# Side-chain substitutions in a minibinder against an XdhC-CoxI domain protein

The target is an XdhC-CoxI domain-containing protein from Halanaerobiales.

Target sequence: MDREIVNKIKSYEGEGDYIALATVISAAGSSPRNIGAQMLVYPNGAISGTVGGGISEAETIEKAQELIKTGKNKKYFFDMSNQEVAKSGGVCGGQVAIFIETIKINN

Starting minibinder: NLPVSEEDLEKAANEALKFVKDGENGFFVILKEKDGGTVDVHVSPNEDEDKLDLLFLDEKEGSAELLDVKKEDAKATIKKQFQ

Predicted structure:
Amino acid sequence: MDREIVNKIKSYEGEGDYIALATVISAAGSSPRNIGAQMLVYPNGAISGTVGGGISEAETIEKAQELIKTGKNKKYFFDMSNQEVAKSGGVCGGQVAIFIETIKINN
Amino acid sequence: NLPVSEEDLEKAANEALKFVKDGENGFFVILKEKDGGTVDVHVSPNEDEDKLDLLFLDEKEGSAELLDVKKEDAKATIKKQFQ
């Protein structure tokens, strides 16, 4: 875990029992993301770091906020291809898998 | 930064597994020999109570590997990763 992320977890004094850590565990396609990139997600949806931006990052933040409510960990697959583009034989951007861990902070 | 040895690896894995028994996540870092960089290891509860998630992040290779393993196999799986 990045030292900067550890420090931000340690210094967090907000409400709630959990914050989330998202990690890119696989990426494929014409615009690959950095595998191993990490993003911290706070209960209010604020972030530190990045998982590469775009729609997958926004969805990651949303899923992380859901997991924060329950303290669970989960892997998500984000499909970058449009279903209509795939039916027409268009080029897909690829698939990204992200693992989200919840870290207990008020214990 | 953790030392790279089989004894130190086993100690780190045991410590991380204690946190998971308490329902928390375990984390440690292994320094690879020959300037191979670091490997971060995350041990997390799985939605299946009999399993854990193991995440291996190799800095120098730029790789990430997520394995879901039976709790009883977790330590052996961690040790095999660094053979």

All structures and binding effects described here are computed, and none has been tested by experiment.

## E7K, H42Y and A64G

Binder E7 has no stable target contact, H42 rests against target E101 and hydrogen-bonds to it, and A64 lies against target I25. Substituting all three is expected to reduce affinity sharply, so the starting design remains the template. Y42 trades E101 for target M1, L21 and Q38, while G64 only grazes I25. Losing both the histidine's hydrogen bond and the alanine's methyl group may outweigh the new contacts.

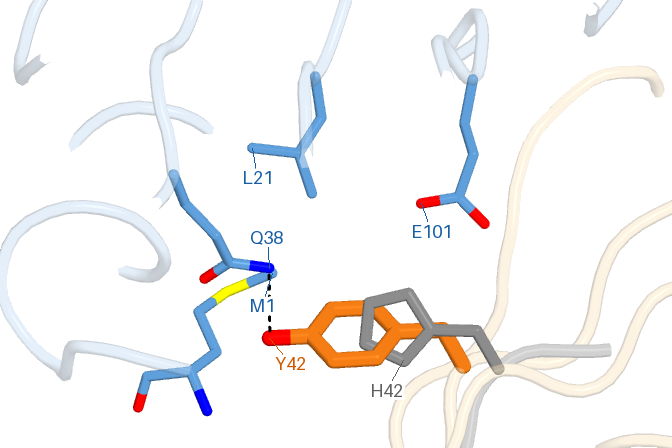
H42Y with target M1, L21, Q38 and E101, showing the old side chain in gray, the new in orange and target residues in blue. Each close-up shows one of several predicted models, with close polar atoms joined by dashes; a bond that most other predictions lack is treated as absent in the text.

## F27A, V29A and L55I

On the binder's strands, F27 contacts target M1, V29 brushes it, and L55 covers target T23 and F99. Computed binding drops steeply, and the variant is discarded. It cannot be placed reliably on the target, so its contacts are unknown. Trimming two hydrophobic side chains and reshaping a third could disturb either interface or fold.

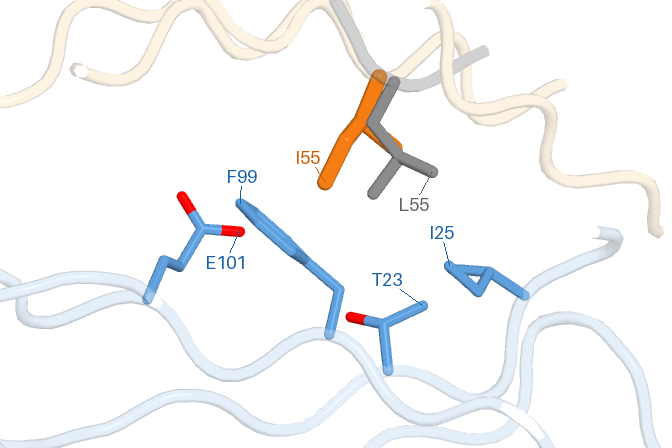
L55I with target T23, I25, F99 and E101.

## S44E and L57I

Binder S44 sits against target N73, and L57 lightly touches target T23 and Q38. The modelled interface deteriorates severely, and neither substitution is kept. No dependable binding arrangement emerges. Repulsion between the new glutamate and nearby target E101 is plausible but conjectural.

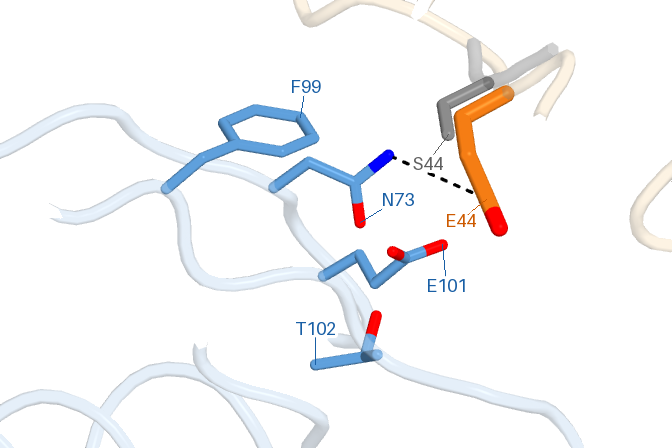
S44E with target N73, F99, E101 and T102.

## P3F and S5E

P3 and S5, in the binder's N-terminal loop, make no lasting target contact. This pair is expected to enhance affinity, and the variant becomes the template. F3 nestles against target M1 and the helix residues V6, I9 and K10, while E5 forms salt bridges with target R3 and K10. Binder G26 also gains hydrogen bonds to target G71 and N73. The loop now offers a ring to a hydrophobic patch and an acid to its basic rim, and both may contribute.

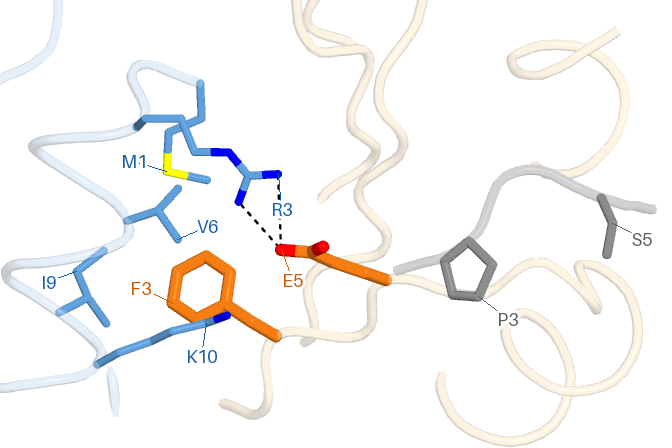
P3F and S5E with target M1, R3, V6, I9 and K10, the old binder superimposed on the new pose.

## E59L and E65S

Binder E59 lies near the like-charged target D2, and E65 skims target S26. Computed binding goes down, leaving the template unchanged. L59 removes the charge conflict and contacts target M1 and G36, but S65 has no steady partner, and binder N25 loses target Y18 and G71. These losses may offset the local gain.

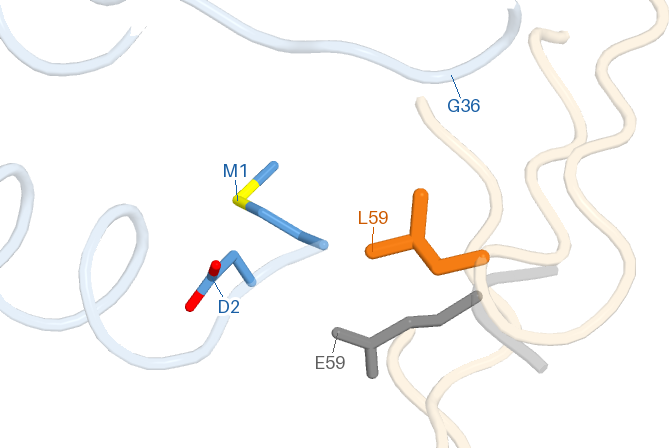
E59L with target M1, D2 and G36.

## F3Q and D40K

Binder F3 covers the target's helical patch, while D40 lies against target M1 and hydrogen-bonds to its backbone. A large fall in predicted affinity rules this variant out. Q3 retains only a glancing contact with target V6, and K40 leaves M1, scarcely reaching target D2. Glutamine probably replaces the ring's hydrophobic surface poorly, and lysine cannot accept a hydrogen bond as aspartate does.

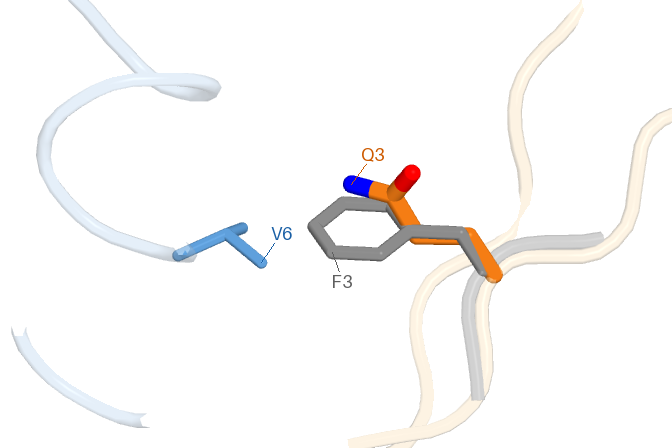
F3Q with target V6, the old binder superimposed on the new pose.

## L31F, A64G and E65Q

Binder L31 brushes target M1, R3 and V6. A64 contacts target I25 and hydrogen-bonds through its backbone to target S26, which E65 grazes. The modelled interface deteriorates, and the template stands. F31 and Q65 have no stable partners, and G64 loses the S26 bonds and most of the I25 contact. Glycine's flexibility may loosen this strand.

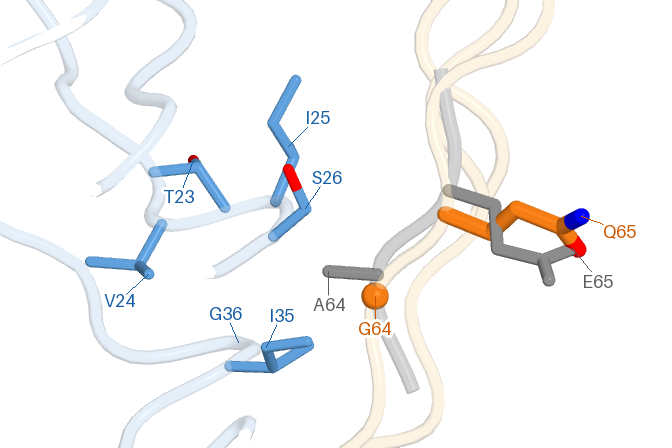
A64G and E65Q with target residues including I25, S26 and I35.

## F3A and L66Y

This variant alters binder F3, on the helical patch, and L66, which lies against target I25, K75 and F99. It is expected to reduce affinity and is set aside. Y66 keeps all three partners and adds a backbone hydrogen bond with target S26, whereas A3 loses the patch. The missing ring is the likelier cause, though it is not isolated.

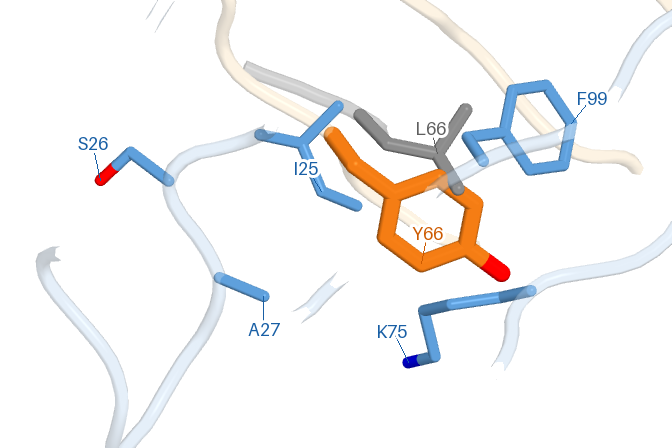
L66Y with target I25, S26, A27, K75 and F99.

## F27Y, S44Y and L66Y

In the template, binder F27 contacts target E101, T102 and I103, S44 grazes N73 and F99, and L66 meets I25, K75 and F99. With three tyrosines, computed binding falls markedly, and none is retained. Y44 gains packing and a hydrogen bond to target E101, and Y66 keeps its partners. However, Y27 shifts to target M1, and binder N25 and G26 lose target G71. The added bulk may displace that loop.

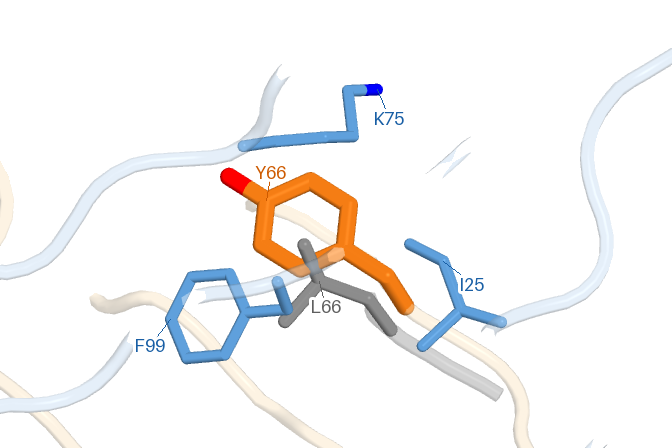
L66Y with target I25, K75 and F99.

## F3N and D40H

Binder F3 and D40 both touch target M1, with F3 also spanning V6, I9 and K10. Replacing them is expected to reduce affinity greatly, so the template is kept. H40 preserves the M1 packing and hydrogen bond, but N3 holds no steady contact, and binder E5 loses its bridge to target R3. The uncovered patch again seems a likely cause.

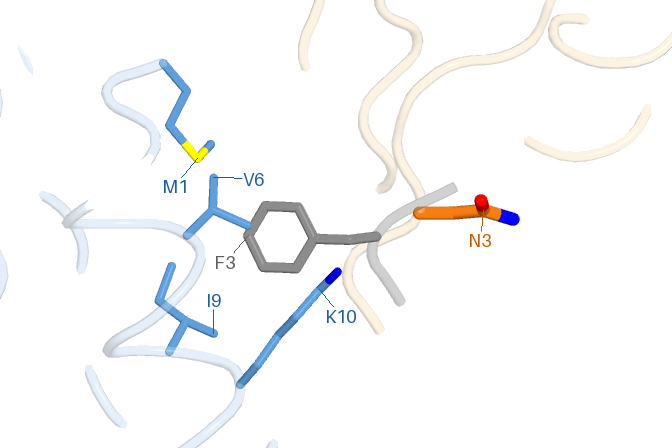
F3N with target M1, V6, I9 and K10.

## F27Y, E59A and A64E

Binder F27 lies along target E101 to I103, E59 is near target D2, and A64 engages target I25 and S26. The modelled interface deteriorates badly, and the variant is dropped. Y27 keeps E101 and I103, and A59 removes the like-charge pairing. E64 contacts target I25 and I35 but loses the S26 hydrogen bonds. A carboxylate between two isoleucines is probably costly, and binder N25 also loses contacts.

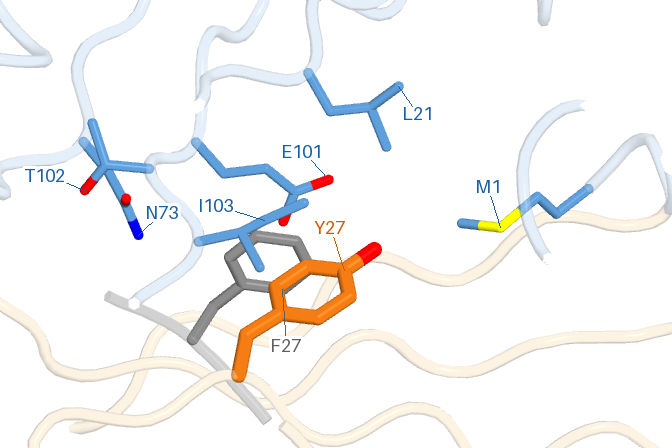
F27Y with target residues including E101, T102 and I103.

## D53Y, E61K and Q81Y

Binder D53 only just reaches target F99, while E61 and Q81 have no regular target partners. Computed binding goes up, and all three substitutions enter the template. Y53 lies against target N73 and F99, and the backbone of binder P45 gains a hydrogen bond to N73, although binder N25 and G26 lose hydrogen bonds. K61 and Y81 remain unengaged, so the likeliest explanation is that a ring suits F99 better than a carboxylate does.

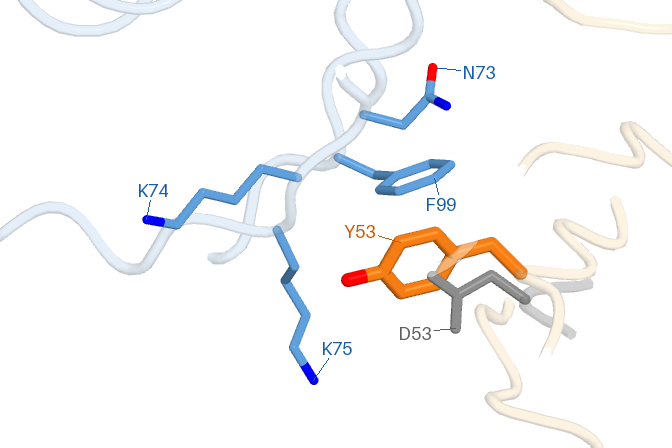
D53Y with target N73, K74, K75 and F99.

## E24Y, L55H and L66Q

Binder E24 forms a salt bridge with target K104. L55 and L66 flank target F99, with L55 also touching T23 and L66 touching I25 and K75. Predicted affinity falls steeply, and the template stays. Y24 still contacts K104 but cannot pair with its charge. H55 hydrogen-bonds to target E101, and Q66 does so to K75 while losing I25. These bonds apparently fail to repay the loss of a salt bridge and two leucines.

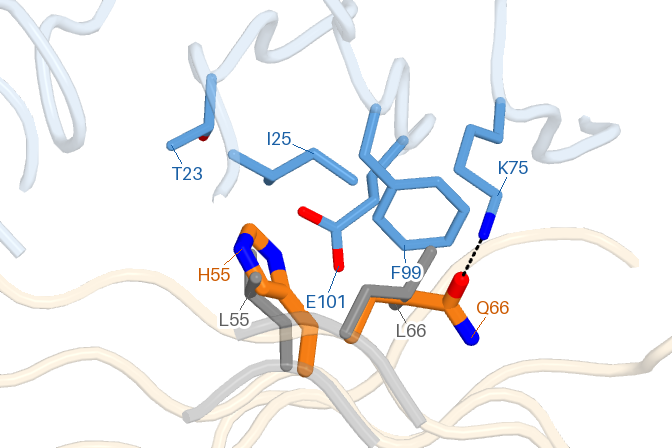
L55H and L66Q with target T23, I25, K75, F99 and E101.

## F27Y and E65L

Binder F27 now contacts target E101 and I103, and E65 skims target S26. Computed binding is essentially unchanged, and the variant is not adopted. Y27 moves to target M1, L65 finds no partner, and binder E47 and D68 gain salt bridges with target K74 and K75. Tyrosine can thus be tolerated at 27, suggesting that the earlier F27Y variants suffered from their accompanying substitutions.

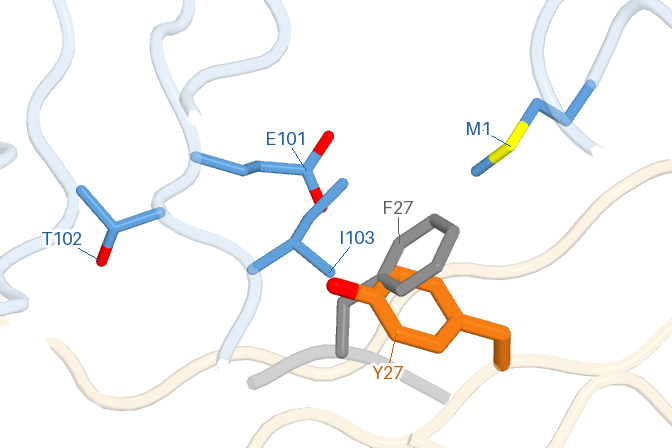
F27Y with target M1, E101, T102 and I103, the old binder superimposed on the new pose.

## L2P, K18E and D68E

Binder L2, K18 and D68 all lack persistent target contacts. The modelled interface improves, making this variant the template. P2 settles against target I9 and I103, E68 just reaches target K75, and E18 stays unengaged. Binder N25 gains a hydrogen bond to target N73. Proline may extend the hydrophobic contact beside F3 while stiffening the loop, though its share is not separable.

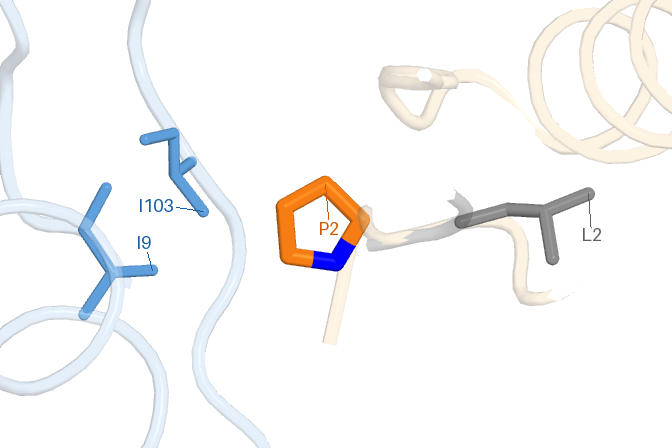
L2P with target I9 and I103, the old binder superimposed on the new pose.

## F3N and L57A

Binder F3 still covers target M1, V6, I9 and K10, while L57 brushes target T23, G36 and Q38. These substitutions are expected to reduce affinity and are not kept. Neither new residue holds a target contact, and binder P2 loses target I103. The phenylalanine may therefore help position its neighbor.

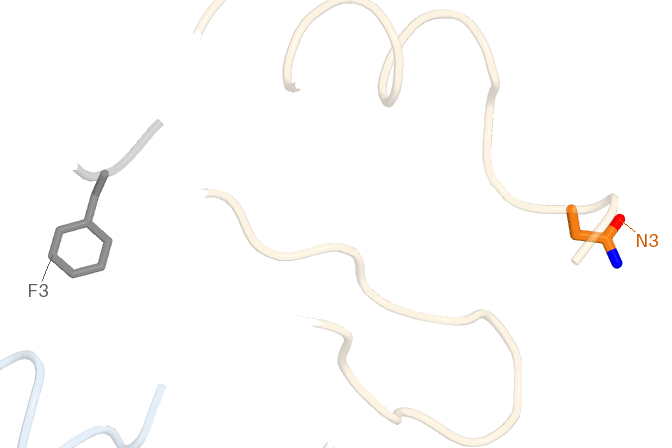
F3N, with the old binder superimposed on the new pose and no target residue near enough to draw.

## What the target favors

The best design carries L2P, P3F, S5E, K18E, D53Y, E61K, D68E and Q81Y. Its computed binding far exceeds that of the starting design, and its interface is predicted with confidence.

Final minibinder: NPFVEEEDLEKAANEALEFVKDGENGFFVILKEKDGGTVDVHVSPNEDEDKLYLLFLDEKKGSAELLEVKKEDAKATIKKYFQ

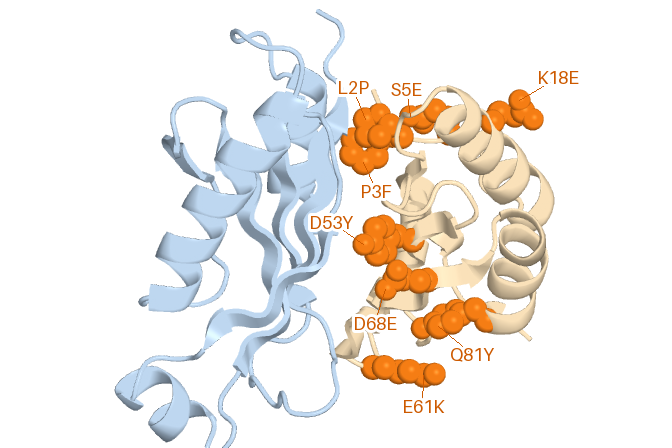
The final complex, with the target pale blue, the binder pale orange and substituted side chains as orange spheres.

The predictions favor hydrophobic cover in two regions. At the target's N-terminal helix, binder F3 spans M1, V6, I9 and K10, with P2 alongside on I9 and I103. On the target's strands, binder Y53, L55 and L66 surround F99, the small A64 meets I25, and the aromatic F27 lies against L21, E101 and I103.

Polar contacts complete the modelled interface. An acid at binder position 5 pairs with target K10, and D40 hydrogen-bonds to the backbone of target M1. Binder H42 and S44 hydrogen-bond to target E101, N25 and the P45 backbone to target N73, and the A64 backbone to target S26.

The predictions disfavor variants with small or polar residues at binder position 3, glycine or glutamate at 64, bulky replacements at 44, or polar residues at 55 and 66. Because substitutions always come in groups, each preference is an inference, best supported at position 3, where every variant lacking the acquired phenylalanine has lower computed binding than its template.